# Nanobody changes against an MmpS family protein

A phenylalanine at the very end of the chain marks one edge of the site on the target, an MmpS family transport accessory protein from Sphingobacterium. The site is mostly a face of β-strands bordered by loops, and the binder is a 113-residue nanobody. Every structure and binding effect described here is computed, not measured.

Target sequence: MKNLRNLSLILLSLTFTLSSCSKDDEPTPGSETKEVQYKIIGSTGVNISTIVYYDGDTPVSKTGNFGSEWTSEAKISTKTPMISANGMGPNDNSTLKAQIIVDGKVVKESAASTGKILQTNVSLF

Starting nanobody: EVQLVESGGGVVQPGGSLRLSCVASRIIYGLFFMAWYRQTPGNQRDWLATIVTGAPSKYADSVKGRFTVSRDNAKNTVYLQMNSLRPEDTALYYCRDMMNQYWGQGTLVTVSS

Modelled complex:
């Protein structure tokens, strides 16, 4: 068979350098430590009673009478930037929302919850 | 007051699977922020997983990829699916309502041949 030698297809480099692997383009949640500050904002007369956020990689809960606004220490190191809070408002128009702050700038804010029984949360992932 | 009752613990061989349940009653805020913890004798409770309304679930590195948290709000129940179990997963497992600071009584998981 004289044609088999000439049918040696050049193995075109199947080096499909598909360098655009979709998984390389997505940040993995919890893969990188961030430094954040949290803020919880209630309307007038709201009492914030429970605040839960991550300290490092574990959730931490605080309970008390925090009033209508609460701000964390300036830098909290975590791979999981997230905060949640409960509050009670004096009327059905009372509101509660949460913010994540990085380098003095609000980078994410929750939609305000509304009512006498209030809950809010926000995350960066 | 909130009451949390865990169930589904038992004895399983390494590599096996278990599904834990946590049934809540008298919830004021719903199952908004629920977590699973475990405890070995003489140690603090270790956080494992969190399920939060409106956010992705989170896992401790020691269980990521093996454990999955889920919720059925109609049944007031949170689940922990545990796969590829190892002897070091032997512990008393608790659910926690993070918003109201309640703990269940725990359910025992033993992984041994």
């Amino acid at each position: 068979m004289k044609n088999l030698r000439n049918l040696s297809l050049i193995l075109l480099s199947l080096t499909f350098t598909l360098s655009s692997c979709s998984k390389d383009d997505e940040p993995t949640p919890g893969s990188e430590t961030k430094e954040v500050q949290y803020k919880i904002i209630g309307s007038t007369g709201v009492n914030i009673s429970t605040i839960v956020y991550y300290d490092g990689d574990t959730p931490v809960s605080k309970t008390g009478n925090f009033g209508s606004e609460w701000t964390s220490e300036a830098k909290i190191s975590t791979k999981t930037p997230m905060i949640s809070a409960n509050g009670m408002g004096p009327n059905d128009n009372s509101t509660l929302k949460a913010q994540i702050i990085v380098d003095g700038k609000v980078v994410k804010e929750s939609a305000a919850s509304t009512g006498k029984i209030l809950q809010t949360n926000v995350s960066l992932f | 007051e909130v009451q949390l009752v865990e169930s589904g613990g038992g004895v399983v061989q390494p590599g096996g699977s278990l599904r834990l349940s946590c049934v809540a009653s008298r919830i004021i805020y719903g199952l908004f922020f629920m977590a699973w913890y475990r405890q070995t004798p003489g140690n603090q409770r270790d956080w494992l997983a969190t399920i939060v309304t409106g956010a992705p679930s989170k896992y401790a590195d020691s269980v990521k990829g093996r454990f999955t948290v889920s919720r059925d709000n109609a049944k007031n129940t949170v689940y922990l699916q545990m796969n590829s179990l190892r002897p070091e997963d032997t512990a008393l497992y608790y659910c926690r309502d993070m918003m109201n600071q309640y703990w269940g009584q725990g359910t025992l998981v033993t992984v041994s041949s």

Numbering runs sequentially along each chain and follows no antibody scheme. Each candidate is made from, and compared with, the parent sequence, meaning the best design so far.

## 1. Y29P

Swapping in Y29P is predicted to leave the nanobody an about equally good binder. In CDR1, Tyr29 rests against the target's Asn86, Ile117 and Gln119, while proline makes no lasting contact. The backbone hydrogen bond from binder Met98 to target Ser61 also goes. These contacts appear dispensable here, and the parent sequence stays.

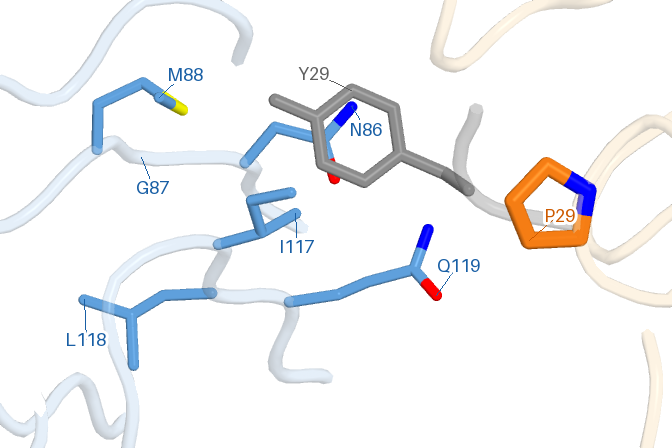
Y29P near target Asn86, Ile117 and Gln119, with the old side chain gray, the new one orange and target residues blue. These views use one predicted model apiece and draw its polar contacts as dashes; only those that persist from model to model count as bonds in the text.

## 2. K58R

It seems that K58R is highly favorable to predicted binding. In CDR2, Lys58 lies against the target's Tyr54 and Thr80. Arginine keeps the tyrosine contact and hydrogen-bonds to target Thr80 and the backbone of Gly30 and Lys79. Its broad guanidinium group can plausibly bridge these loops as lysine's amine cannot.

Nearby, the backbone of binder Gly54 bonds to target Ser123 and binder Ala55 meets target Phe125, although binder Phe32 leaves target Gln119. K58R is carried forward.

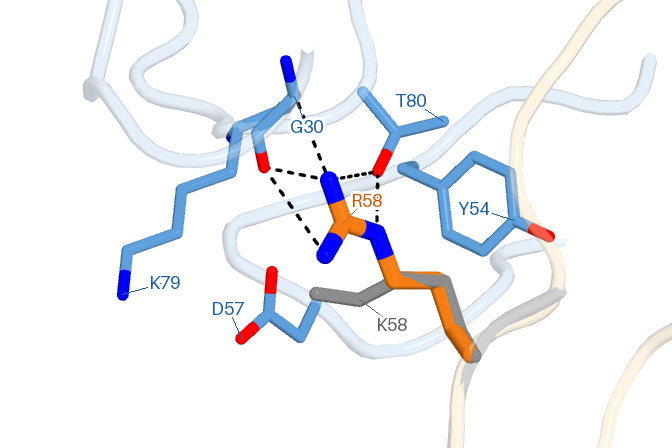
K58R with target Gly30, Tyr54, Lys79 and Thr80, the old binder laid onto the new pose.

## 3. F33L/P56V/R96N

The way I see it, F33L/P56V/R96N is a large loss for predicted binding. Phe33 in CDR1 spans the target's Val52, Tyr54, Pro59 and Met82, of which leucine reaches only Val52. Binder Val56 still meets target Phe125, position 96 in CDR3 loses a faint contact with target Ser61, and the nanobody shifts. I suspect the missing ring, but the changes are not separated.

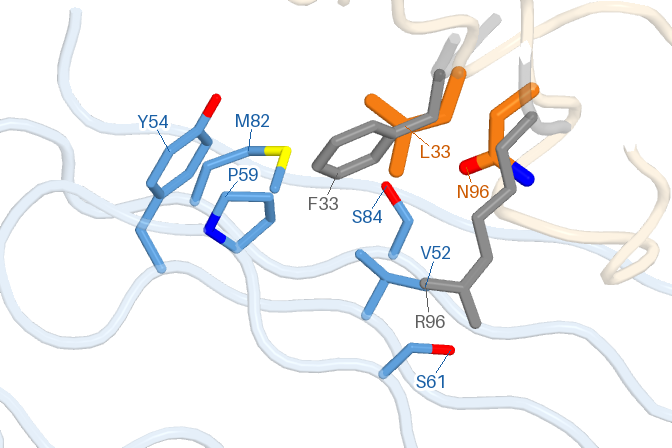
F33L and R96N with target Val52, Tyr54, Pro59, Ser61 and Met82.

## 4. I28Y

Swapping in I28Y is expected to leave binding much as it is. Ile28 in CDR1 only grazes the target's Ile117, and tyrosine finds no stable partner. Little is given up or gained, and the parent sequence keeps isoleucine.

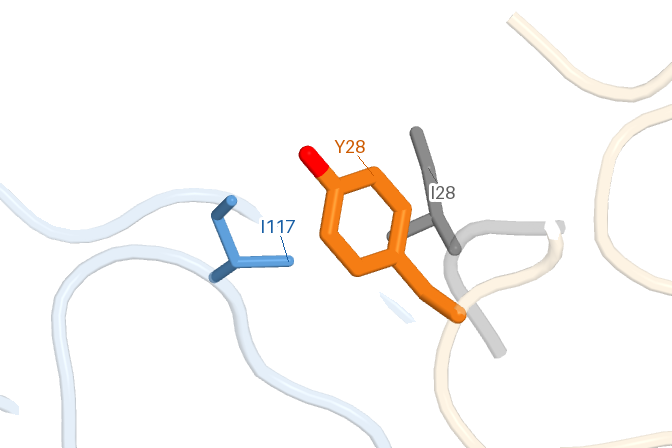
I28Y beside target Ile117.

## 5. Y29N/F33V/A55W

Placed in the parent sequence, Y29N/F33V/A55W seems very unfavorable to modelled binding. No reliable bound arrangement emerges, so the new contacts are unknown. The changes remove aromatic rings from CDR1 and put a bulky indole where binder Ala55 meets target Phe125. Lost packing, crowding or both could be responsible.

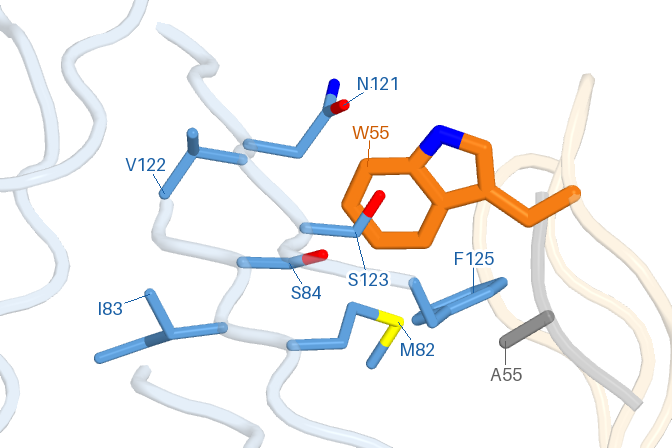
A55W with target Met82, Ser123 and Phe125.

## 6. M98T

I read M98T as a large loss for predicted binding. Met98 in CDR3 lies on the target's Val52 and Pro59, and with threonine the nanobody cannot be placed with confidence. A short, branched, partly polar side chain probably cannot cover that hydrophobic patch as methionine does.

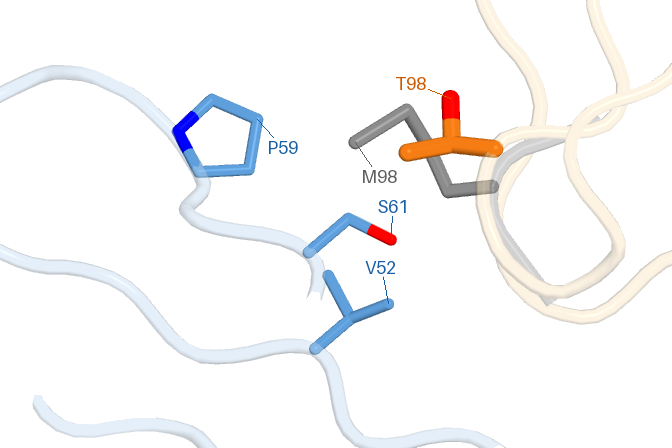
M98T with target Val52, Pro59 and Ser61.

## 7. R58L

Swapping in R58L is predicted to make a far weaker binder. Leucine fits against the target's Tyr54, Asp57 and Thr80, but its side chain cannot replace arginine's hydrogen bonds to target Gly30, Lys79 and Thr80. Filling this space with hydrocarbon is apparently not enough.

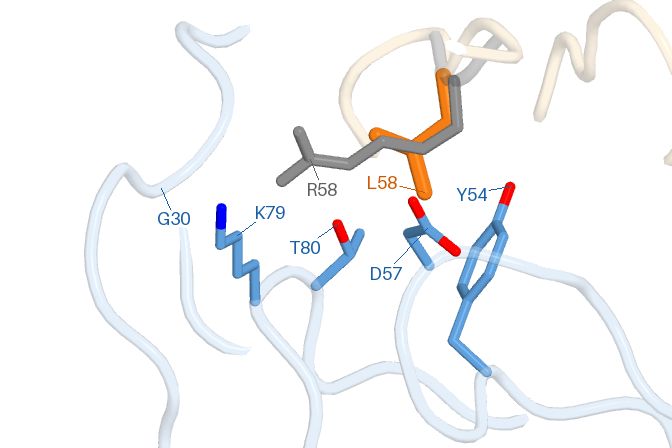
R58L with target Gly30, Tyr54, Asp57, Lys79 and Thr80.

## 8. Y29F/R58K/M98F

It seems that Y29F/R58K/M98F is unfavorable to computed binding. Lys58 forms a salt bridge with target Asp57 and still bonds to Thr80, but arginine's links to the target backbone disappear. Binder Phe98 covers target Val52 and Pro59 as methionine does, while binder Phe29 trades target Gln119 for Gly87 and Met88.

Neighboring CDR1 residues gain contacts, and framework Trp47 leaves target Pro59. Candidate 2 makes lysine the likeliest cause, though this combination cannot confirm it.

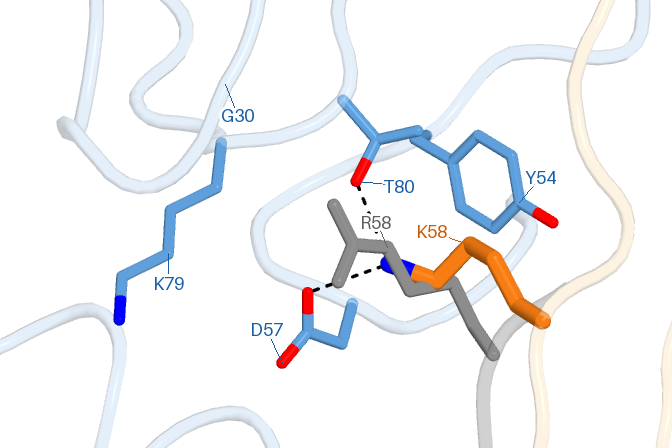
R58K with target Gly30, Asp57, Lys79 and Thr80.

## 9. I28Y/Y29F/T50S

As I see it, I28Y/Y29F/T50S is a gain for predicted binding. Tyr28 now settles on the target's Ile117, and binder Phe29 exchanges target Asn86 for Leu118 while keeping Ile117 and Gln119. In CDR2, the smaller Ser50 only brushes target Tyr54, which threonine presses against.

The neighboring rings may suit this strand better as a pair, since I28Y alone makes little difference, but no single change can take the credit. All three enter the parent sequence.

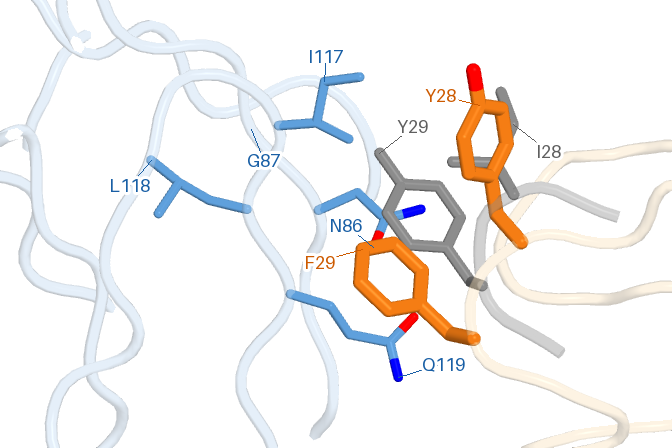
Y29F and I28Y with target Asn86, Ile117, Leu118 and Gln119.

## 10. R96Y

Swapping in R96Y leaves an about equally good binder in the prediction. Arg96 just reaches the target's Ser61, and tyrosine holds no contact. Elsewhere, binder Ser50 gains a hydrogen bond to target Tyr54 as binder Tyr28 leaves target Ile117. Position 96 looks peripheral, and the change is not kept.

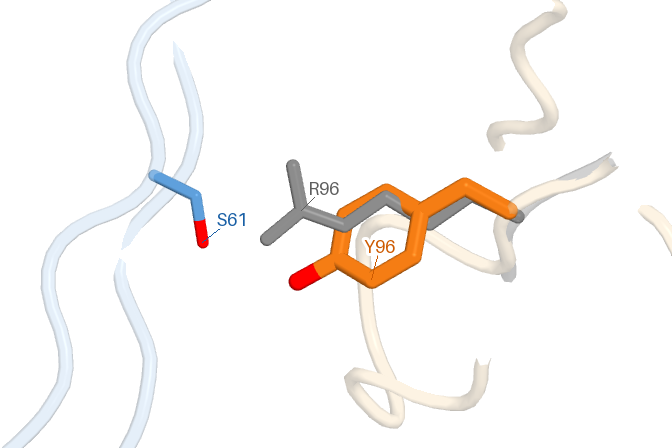
R96Y near target Ser61.

## 11. A55V

In the parent sequence, A55V seems favorable to predicted binding. Alanine and valine both touch the target's Met82 and Phe125, and valine's extra methyl groups probably fill this nonpolar space more fully.

Binder Ser50 gains a hydrogen bond to target Tyr54, and binder Arg58 moves its packing from target Lys79 to Thr80. The backbone bond from binder Gly54 to target Ser123 is lost. A55V is carried forward.

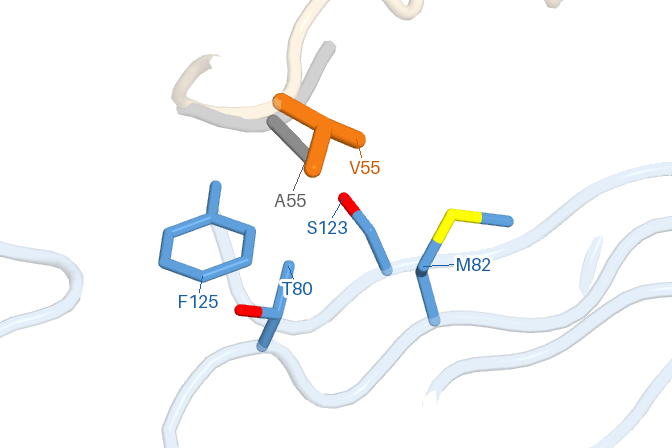
A55V with target Thr80, Met82, Ser123 and Phe125.

## 12. T53I

To my eye, T53I is a non-event for modelled binding. Neither side chain at this CDR2 position engages the target steadily. Binder Trp47 loses contact with target Asp57, and binder Ser50 its bond to target Tyr54, at no evident cost. Threonine stays.

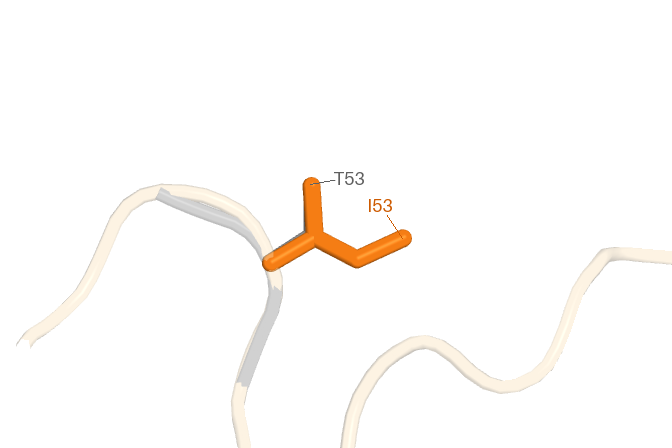
T53I, with no target residue close enough to be drawn.

## 13. F33Y/G54D/P56K

Swapping in F33Y/G54D/P56K is expected to give a much weaker binder. Tyr33 keeps the target's Val52 and Met82 and adds Ser84, but leaves Tyr54 and Pro59. Binder Asp54 has no steady partner, and Lys56 only skims target Glu26 and the Phe125 ring on which proline rests. Binder Arg58 also loses its bond to target Lys79.

Each change adds polarity near a largely hydrophobic surface, which may explain the result, though their shares are unknown.

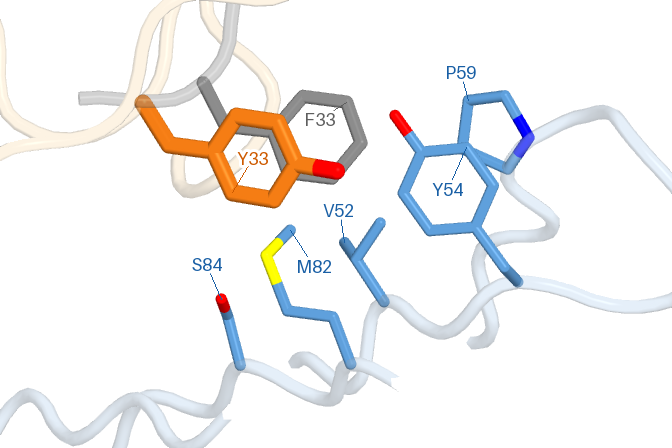
F33Y with target Val52, Tyr54, Pro59, Met82 and Ser84.

## 14. R58K

It seems that R58K on its own is strongly unfavorable to predicted binding. Lysine lies against the target's Thr80 and Phe125 without arginine's hydrogen bonds to Gly30, Lys79 and Thr80. CDR1 picks up contacts, while binder Met99 loses its backbone bond to target Asn86. This mirrors candidate 2 and suggests that the guanidinium group matters beyond its positive charge.

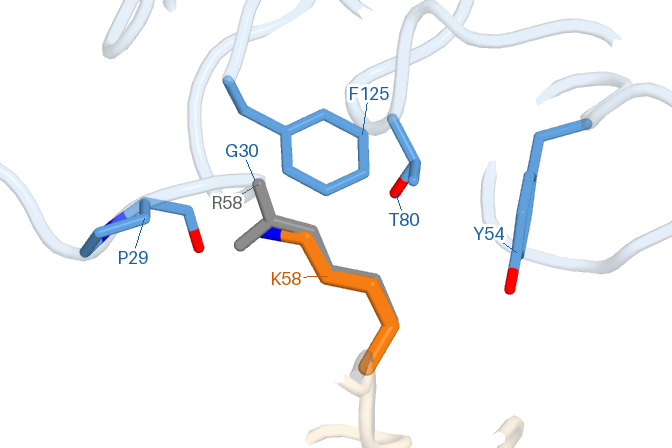
R58K with target Gly30, Tyr54, Thr80 and Phe125, the old binder laid onto the new pose.

## 15. P56M

My reading is that P56M is a large loss for computed binding. Pro56 sits against the target's Phe125, whereas methionine makes only glancing contact with that ring and with target Pro29. Proline may supply both a compact packing surface and a rigid CDR2 turn, which a flexible side chain would not preserve.

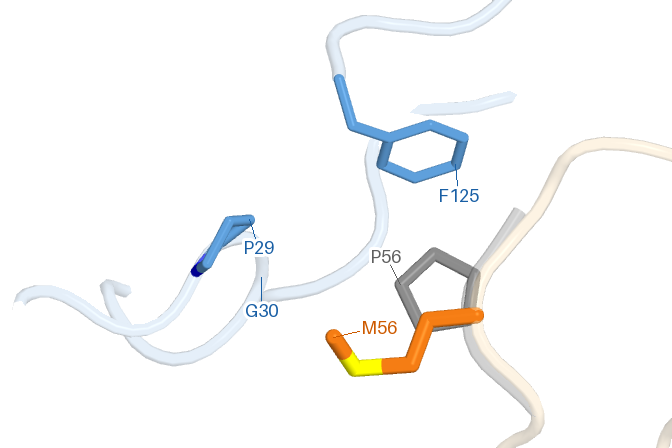
P56M with target Pro29, Gly30 and Phe125.

## 16. Y28E/S50T/R58K

Bringing in Y28E/S50T/R58K is predicted to weaken the binder greatly. Glu28 hardly reaches the target's Ile117, and binder Thr50 lacks serine's hydrogen bond to target Tyr54. Lys58 again pairs with target Asp57 and Thr80 while missing the backbone of Gly30 and Lys79. R58K alone causes a large predicted loss in this parent sequence, so the other changes cannot be judged.

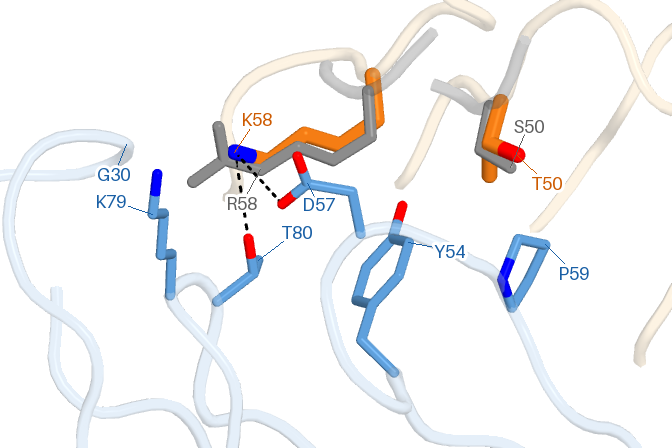
R58K and S50T with target Gly30, Tyr54, Asp57, Pro59 and Thr80.

## 17. Y28F/S50V/G54V

Y28F/S50V/G54V appears very unfavorable to modelled binding. The complex is too uncertain for its contacts to be read. Val50 lacks the hydroxyl that bonds to target Tyr54, and valine in place of binder Gly54 could strain the CDR2 turn. Both explanations are conjecture, and a role for Y28F is not excluded.

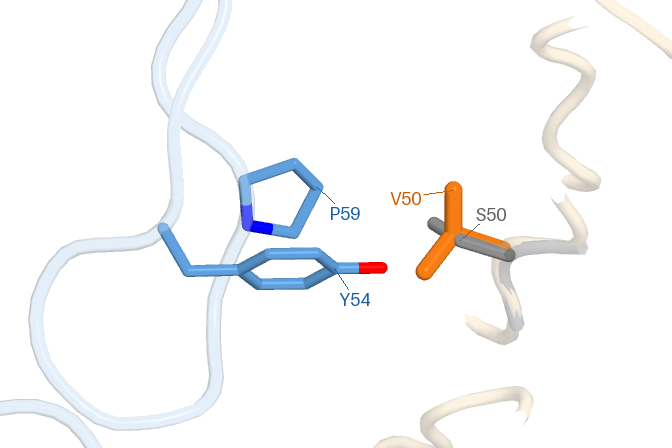
S50V with target Tyr54 and Pro59, the variant laid onto the earlier design's pose.

## 18. G54W

The way I see it, G54W is a loss for predicted binding. Despite its bulk, tryptophan touches the target's Ser123 and Phe125 only lightly, as glycine does. Target Thr80 packs with binder Val55 instead of Arg58, and binder Met99 loses its packing against target Asn86. The contacts do not clearly explain the loss; the turn may simply favor glycine's backbone freedom.

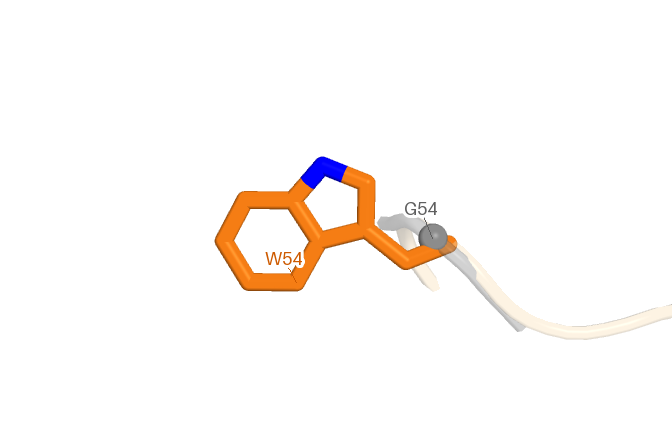
G54W, with no target residue near enough to be drawn.

## 19. F33N

Swapping in F33N is predicted to leave a far weaker binder. Phe33 covers the target's Val52, Tyr54, Pro59 and Met82, while the small, polar asparagine merely grazes Val52, Met82 and Ser84. This isolated change supports the inference that the hydrophobic patch needs a broad nonpolar partner.

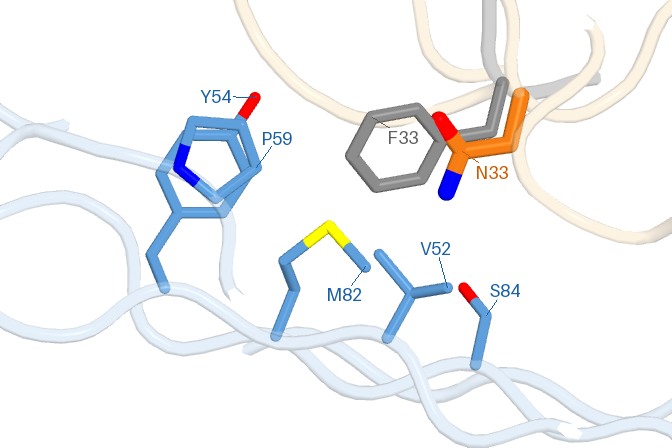
F33N with target Val52, Tyr54, Pro59, Met82 and Ser84.

## The resulting design

The best design overall is candidate 11, which carries I28Y/Y29F/T50S/A55V/K58R. It is predicted to bind far better than the starting nanobody, and its interface is modelled with confidence.

Final sequence: EVQLVESGGGVVQPGGSLRLSCVASRIYFGLFFMAWYRQTPGNQRDWLASIVTGVPSRYADSVKGRFTVSRDNAKNTVYLQMNSLRPEDTALYYCRDMMNQYWGQGTLVTVSS

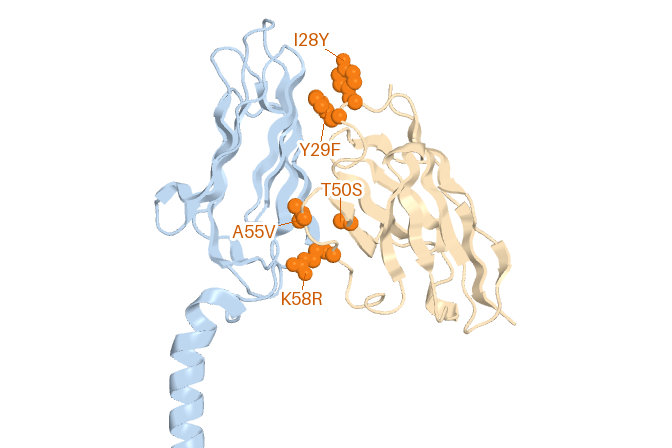
The whole final complex, with the target pale blue, the binder pale orange and the side chains that differ from the start as orange spheres.

## What this target wants from a binder

The predictions most clearly favor arginine at binder position 58, hydrogen-bonded to target Thr80 and the backbone of Gly30 and Lys79. Leucine does not replace it, and candidates with lysine fall short even when they form a salt bridge to target Asp57.

Over the target's Val52 and Pro59, they favor large nonpolar side chains: binder Phe33, which also reaches target Tyr54 and Met82, and binder Met98. Around target Met82 and Phe125, they favor a compact CDR2 turn of Gly54, Val55 and Pro56. Binder Trp47, Val52 and Met99 also line the interface, but no candidate tests them.

The binder's Tyr28, Phe29 and Ser50 are favored as a set, with the rings on target Ile117 and the hydroxyl bonded to target Tyr54. Single changes at binder positions 28, 29, 53 and 96 make little predicted difference, which suggests some freedom there.

The predictions argue against small polar residues at binder positions 33 and 98, bulk at 54, and replacing Pro56 or Arg58.